# Mutating an antibody against RNA polymerase subunit epsilon

The target is DNA-directed RNA polymerase subunit epsilon from Aerococcaceae: MIFKVFYQETTNEAPRREYTKTMYVEANAVSEVREYLSETTPYMIEHITEISGDFLEYEKENNPDFEVVKP

The starting antibody Fv, numbered sequentially along each chain: VH: EVQLVESGGGLVQPGGSLRLSCAASGYTSASKTFNWVRQAPGKGLEWVGDIFSPLGITNYNQNFKDRFTISRDKSKNTAYLQMNSLRAEDTAVYYCARRQRLGDRVYGLAYWGQGTLVTVSS VL: DIQMTQSPSSLSASVGDRVTITCRASESIPPAWLRFLNWFQQKPGKAPKLLIYSASTLQSGVPSRFSGSGSGTDFTLTISSLQPEDFATYYCHQRTRYSQAFGQGTKVEIK

This is the structural model for those sequences.
Amino acid sequence: MIFKVFYQETTNEAPRREYTKTMYVEANAVSEVREYLSETTPYMIEHITEISGDFLEYEKENNPDFEVVKP
Amino acid sequence: EVQLVESGGGLVQPGGSLRLSCAASGYTSASKTFNWVRQAPGKGLEWVGDIFSPLGITNYNQNFKDRFTISRDKSKNTAYLQMNSLRAEDTAVYYCARRQRLGDRVYGLAYWGQGTLVTVSS
Amino acid sequence: DIQMTQSPSSLSASVGDRVTITCRASESIPPAWLRFLNWFQQKPGKAPKLLIYSASTLQSGVPSRFSGSGSGTDFTLTISSLQPEDFATYYCHQRTRYSQAFGQGTKVEIK
């Protein structure tokens, strides 16, 4: 499964929408993605959602930086 | 308590291959990411790569990515370093290291094994 | 890949001296990523020992004469009053998103 992660890189006290970034991780559950990022990054995770089918293809076609973190 | 034990080191000829193991024991308080770090005789520390065991996600020092492969066996709580096309400059002590867990985050590289010696010589 | 450059490569000092070791990153380190900036002590024949993590936080069991500071590209390890047991090699270390690097090391010798 592919998960889209919404996160911030900053340590600012209040998160700001204009600082939200996205990345994609292949995993079997949301909990695995959350654990991976907590061990390997300082990111503040806002939201994680699974993407598949046409929504996934839309992301591939419309995000020039689309890249999935996977094994 | 957390213990890391490297094994599989030894003498190998140039062009040869060797697989190192890092067995972790001690339950739960350390990072699930294994780091491989090497040190040639009289030289400094060099990060080789890492693996996040649950997902098998790896990162490599660019200098090694074509010859070295990191893998794991989750059931044995063990990471592996497969080294191919070995050269004299790969002669080193190879360490395994893991971060400490403090709350929901991991920090440092607090846990180290004693290392295993790899000697590449004719 | 990030590179870390330490200075000096070696130094000689007397017991009681203040020792400062510097580390320069090849790129500026964002504040959040300072969590992964570490300092290590290594004695001959031993694995490295963590001294400082998160740039300035002292590891449990490490004497308070050790301290770390810095931001951006420039980081320092300071030993406020050098002791005989501090005779060792010191390394800085940083993780970025996909890479990690050690400095080349600083050997501290007692005069």

All structures, and all verdicts on binding, are computed rather than measured.

## Heavy-chain L55R and light-chain R97W

Problem: Would ordering this candidate give me a better predicted binder?

Solution: No, a far worse one. In the starting design, L55 in CDR-H2 rests against target A27 and E32, while R97 in CDR-L3 hydrogen-bonds to target Y36 and touches T41. The candidate has no reliable pose, so either mutation could be responsible.

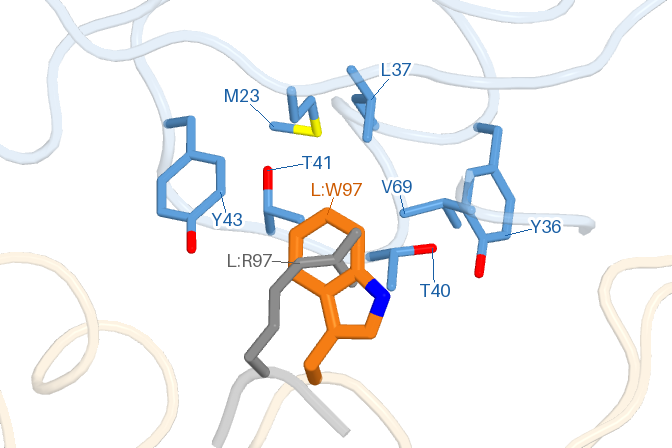
Light-chain R97W near target Y36 and T41, with the old side chain gray, the new one orange and target residues blue. Each close-up shows one of several predicted models, with close polar atoms joined by dashes; the text follows the consensus of the predictions, so the two can differ.

## Heavy-chain V106P and light-chain F36W

Problem: True or false: predicted binding falls below the current lead's.

Solution: True, far below. V106 in CDR-H3 lies against target E39, and framework F36 against target T40 and T41. Proline's rigidity or tryptophan's bulk may spoil that fit, but the new pose is too uncertain to tell.

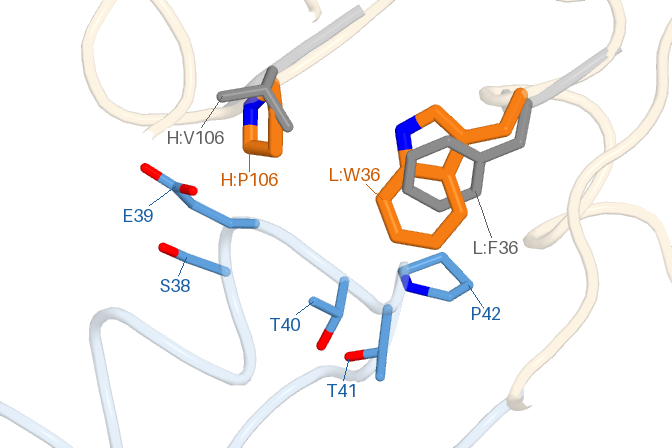
Heavy-chain V106P and light-chain F36W, laid onto the earlier pose, near target E39, T40 and T41.

## Heavy-chain G56L and light-chain Y98M

Problem: Is predicted binding worse or better?

Solution: Much worse, with no dependable pose. Heavy-chain G56 only grazes target P71, and light-chain Y98 has no lasting contact. The contacts don't explain the loss, though CDR-H2 may need glycine's backbone freedom.

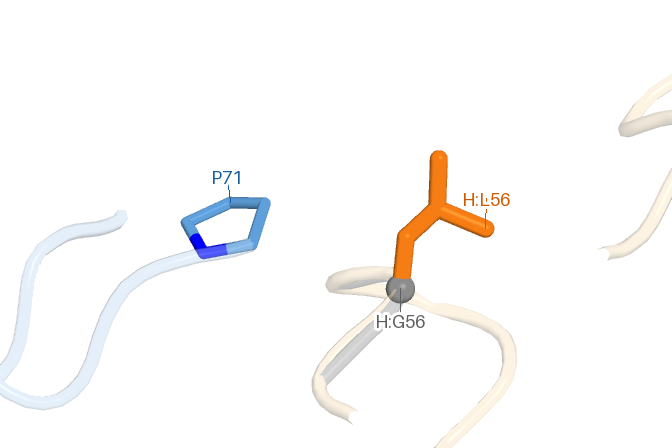
Heavy-chain G56L beside target P71.

## Heavy-chain G56T and light-chain A32L

Problem: Would these mutations buy me a better predicted binder?

Solution: No, a far worse one that cannot be placed reliably. A32 in CDR-L1 sits against target P42, where leucine adds bulk. This is also another setback involving heavy-chain G56, suggesting, without proving, that glycine matters there.

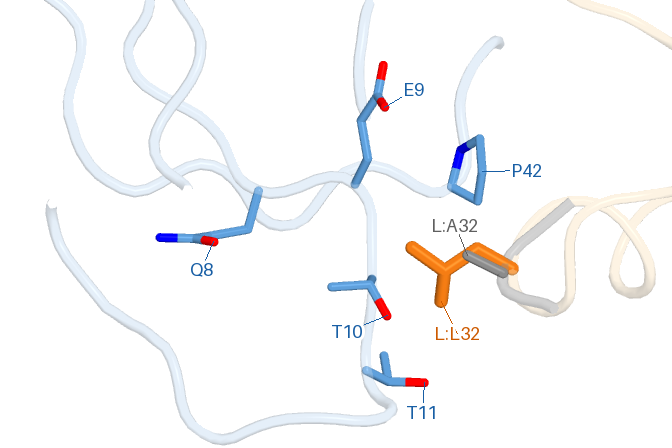
Light-chain A32L near target E9, T10 and P42.

## Heavy-chain A30S and P54V

Problem: True or false: this candidate is expected to bind less well than the current lead.

Solution: False; it is predicted to bind better and becomes the current lead. Position 30 in CDR-H1 makes no regular contact either way. In CDR-H2, P54 merely brushes target E35, whereas V54 settles against target E32, and heavy-chain I57 now reaches target K70. Closer nonpolar packing along the helix may explain the gain.

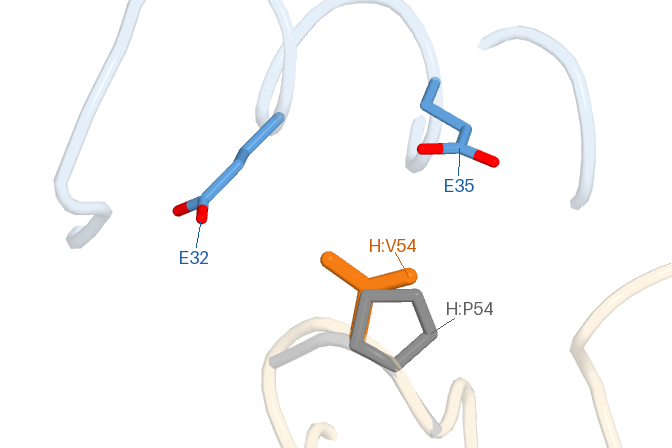
Heavy-chain P54V near target E32 and E35.

## Light-chain A32Y and R97Y

Problem: Does predicted binding get worse or better?

Solution: Worse. Y32 keeps target P42, adds T10 and hydrogen-bonds to E9. Y97 preserves arginine's contacts, including the hydrogen bond to target Y36, and adds M23. Heavy-chain I57 loses target K70, but the contacts hardly explain the decline: touching more is no guarantee.

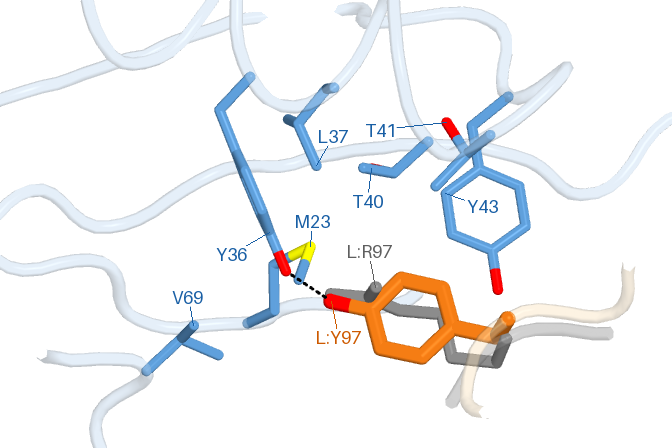
Light-chain R97Y among target M23, Y36, T41 and Y43.

## Light-chain W33Y and R95H

Problem: Would ordering this pair improve on the current lead?

Solution: No, predicted binding is far worse, and no convincing pose emerges. Framework W33 covers target T41, P42 and Y43, while R95 in CDR-L3 hydrogen-bonds to the target's T40 backbone. The replacements may lack tryptophan's breadth or arginine's reach.

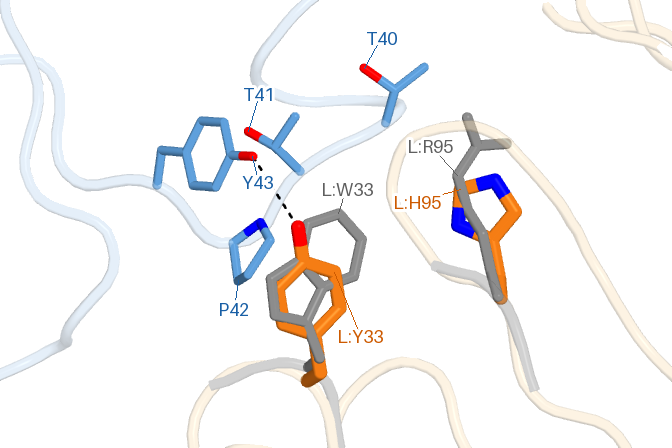
Light-chain W33Y and R95H near target T40 through Y43.

## Heavy-chain S31L and light-chain R97E

Problem: True or false: these mutations weaken predicted binding.

Solution: True, severely, leaving the pose unresolved. S31 in CDR-H1 skims target E39, and light-chain R97 meets target Y36, T41 and Y43. Glutamate reverses a charge near an acidic helix, a plausible liability, though leucine could also be at fault.

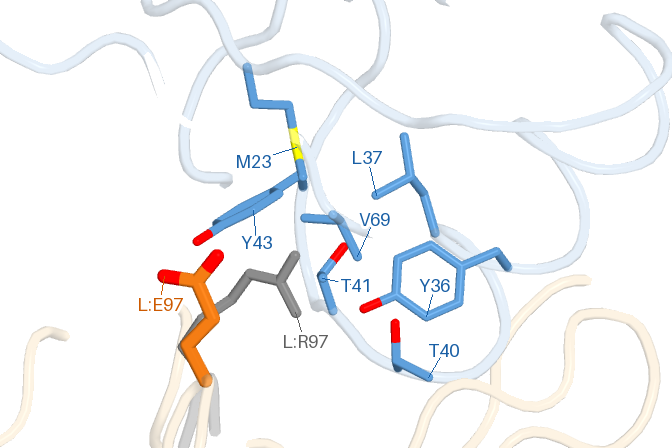
Light-chain R97E near target Y36, T41 and Y43.

## Heavy-chain L55H and R105L

Problem: Worse or better, in the prediction?

Solution: Far worse. H55 trades leucine's packing with target A27, E32 and Y36 for contact with E26. In CDR-H3, L105 loses arginine's hydrogen bond to the target's Y43 backbone and only grazes S38. CDR-H1 gains hydrogen bonds to target E35 but loses K32's salt bridge there and its own backbone bonds to E39, apparently a poor exchange.

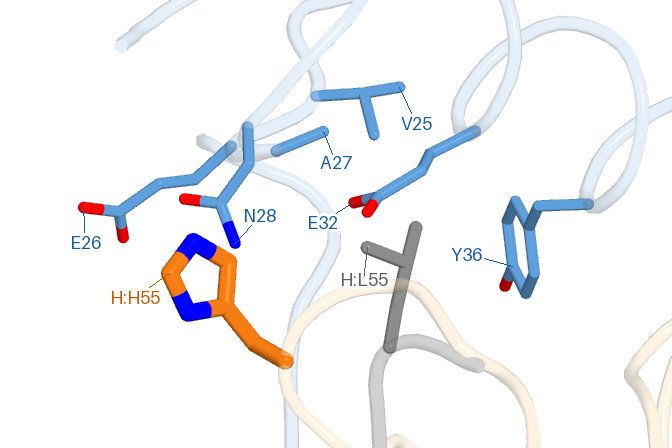
Heavy-chain L55H near target E26, A27, E32 and Y36.

## Heavy-chain I57M and light-chain R95S

Problem: Would I get a better predicted binder by ordering this one?

Solution: No, a worse one. M57 keeps target Y36, V69 and K70 and adds P71, while heavy-chain R99 gains a hydrogen bond to the target's E39 backbone. But the short S95 loses target T40, and light-chain R97 lets go of target Y36, T41 and Y43. Those losses probably outweigh the gains.

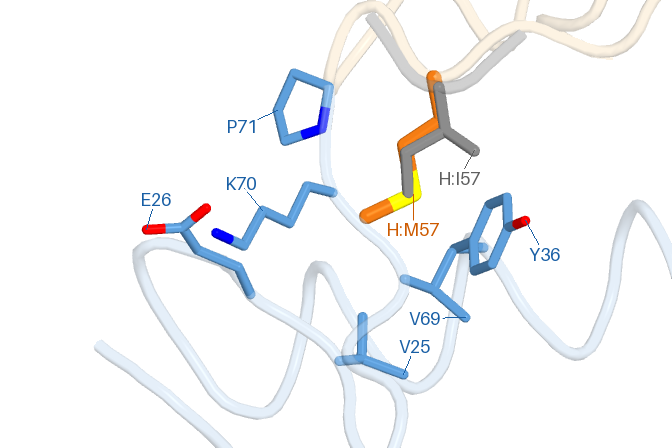
Heavy-chain I57M near target Y36, V69, K70 and P71.

## Heavy-chain D104F and light-chain Y98R

Problem: True or false: the candidate trails the current lead in predicted binding.

Solution: True. Heavy-chain position 104 only brushes target S38 with either side chain, and light-chain position 98 stays unengaged. The cost may be indirect, since neighboring R97 loses target Y36, T41 and Y43.

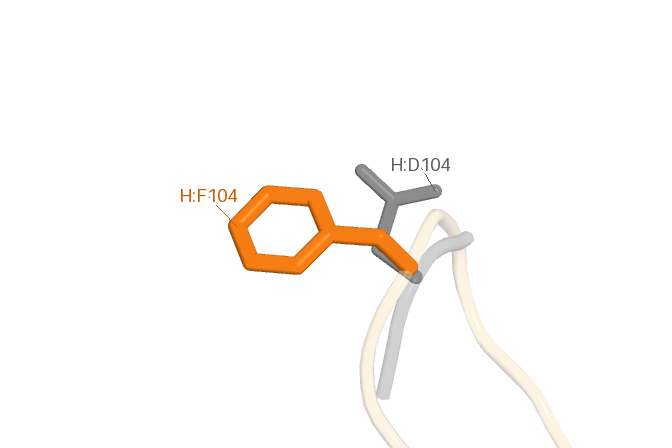
Heavy-chain D104F, with no target residue close enough to draw.

## Heavy-chain V106E and light-chain F36S

Problem: Is modelled binding worse or better with this pair?

Solution: Much worse, with no trustworthy pose. Glutamate replaces a valine lying against target E39, inviting charge repulsion. Serine removes the ring that meets target T40 and T41. As with V106P and F36W, the effects cannot be separated.

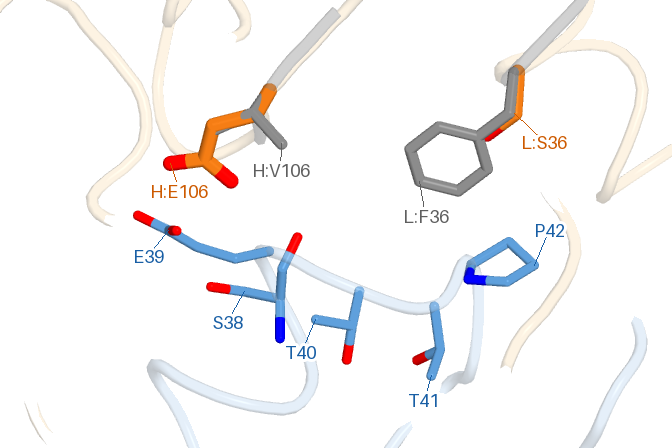
Heavy-chain V106E and light-chain F36S, laid onto the earlier pose, near target E39, T40 and T41.

## Heavy-chain S53L and light-chain R97M

Problem: Would this order bring me a better predicted binder?

Solution: Yes, and it becomes the current lead. Position 53 in CDR-H2 has no lasting contact before or after. M97 gives up arginine's hydrogen bond to target Y36 but nestles against Y36, T40, T41 and Y43. A flexible, nonpolar chain may suit this patch better than rings or charges, although S53L could contribute indirectly.

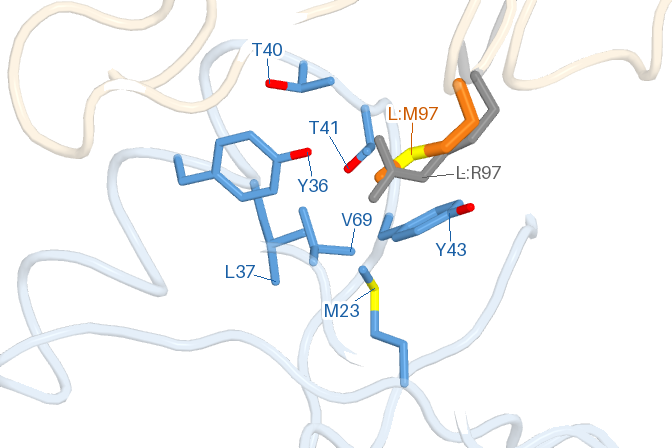
Light-chain R97M among target Y36, T40, T41 and Y43.

## Heavy-chain R99P and light-chain Y98F

Problem: True or false: this candidate is predicted to bind less well than the current lead.

Solution: False; predicted binding improves, so both mutations carry forward. Position 99 in CDR-H3 stays off the target. Without tyrosine's hydroxyl, F98 sits against target V69, previously only grazed, a plausible hydrophobic gain. Light-chain R35 gains a hydrogen bond to the target's T41 backbone, while heavy-chain R105 and light-chain R95 lose theirs to Y43 and T40. M97 also leaves target T40.

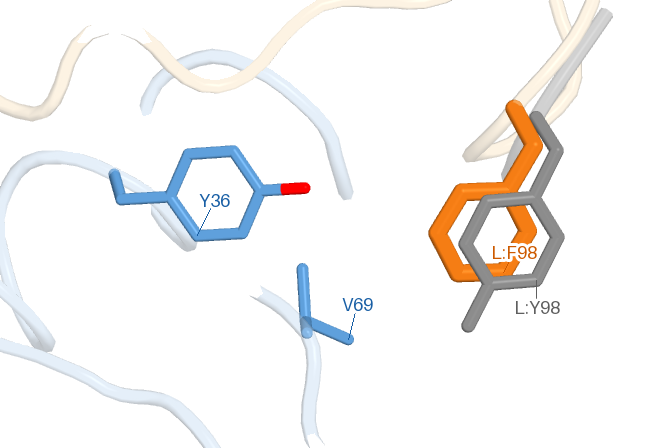
Light-chain Y98F near target Y36 and V69.

## Heavy-chain T33N and light-chain P31H

Problem: Is binding expected to be worse or better?

Solution: Worse. T33 in CDR-H1 hydrogen-bonds to target E39 through both backbone and side chain, whereas N33 hardly reaches it, the likeliest cause. Light-chain position 31 remains out of contact. Heavy-chain F52 shifts from target E35 to T40, and light-chain R95 loses target T40 as R35 gains P42.

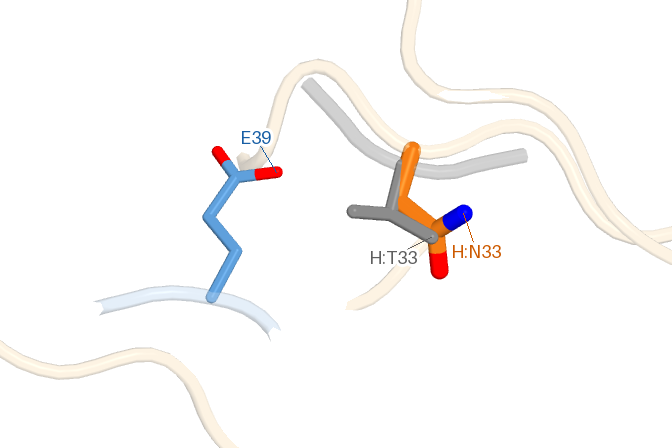
Heavy-chain T33N beside target E39.

## The final design

The best design carries heavy-chain A30S, S53L, P54V and R99P with light-chain R97M and Y98F. It has a confident modelled interface and is predicted to bind far better than the start.

Its sequence: VH: EVQLVESGGGLVQPGGSLRLSCAASGYTSSSKTFNWVRQAPGKGLEWVGDIFLVLGITNYNQNFKDRFTISRDKSKNTAYLQMNSLRAEDTAVYYCARPQRLGDRVYGLAYWGQGTLVTVSS VL: DIQMTQSPSSLSASVGDRVTITCRASESIPPAWLRFLNWFQQKPGKAPKLLIYSASTLQSGVPSRFSGSGSGTDFTLTISSLQPEDFATYYCHQRTMFSQAFGQGTKVEIK

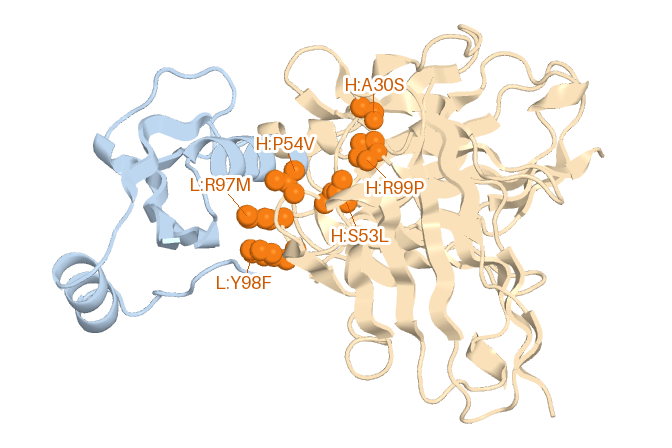
The final complex, with the target pale blue, the binder pale orange and mutated side chains as orange spheres.

## What this target wants

The predictions favor positive charges and hydrogen bonds facing the target's acidic helix. Heavy-chain K32 forms a salt bridge with target E35, and R101 with E39, which also hydrogen-bonds to heavy-chain S31 and T33.

Around that core they favor nonpolar packing. Heavy-chain F52, V54, L55 and I57 line the helix, I57 also meets the target's tail, and V106 rests on target E39. Light-chain W33 and F36 cover the target's T40–Y43 stretch, helped by R35 and R95. Flexible M97 fits among target M23, Y36 and T41, with F98 against V69.

Every mutation came in a pair, so individual blame is tentative. Still, the predictions argue against replacing heavy-chain T33, L55, G56 or V106, disturbing light-chain W33, F36 or R95, enlarging light-chain A32, or adding negative charge near the acidic helix.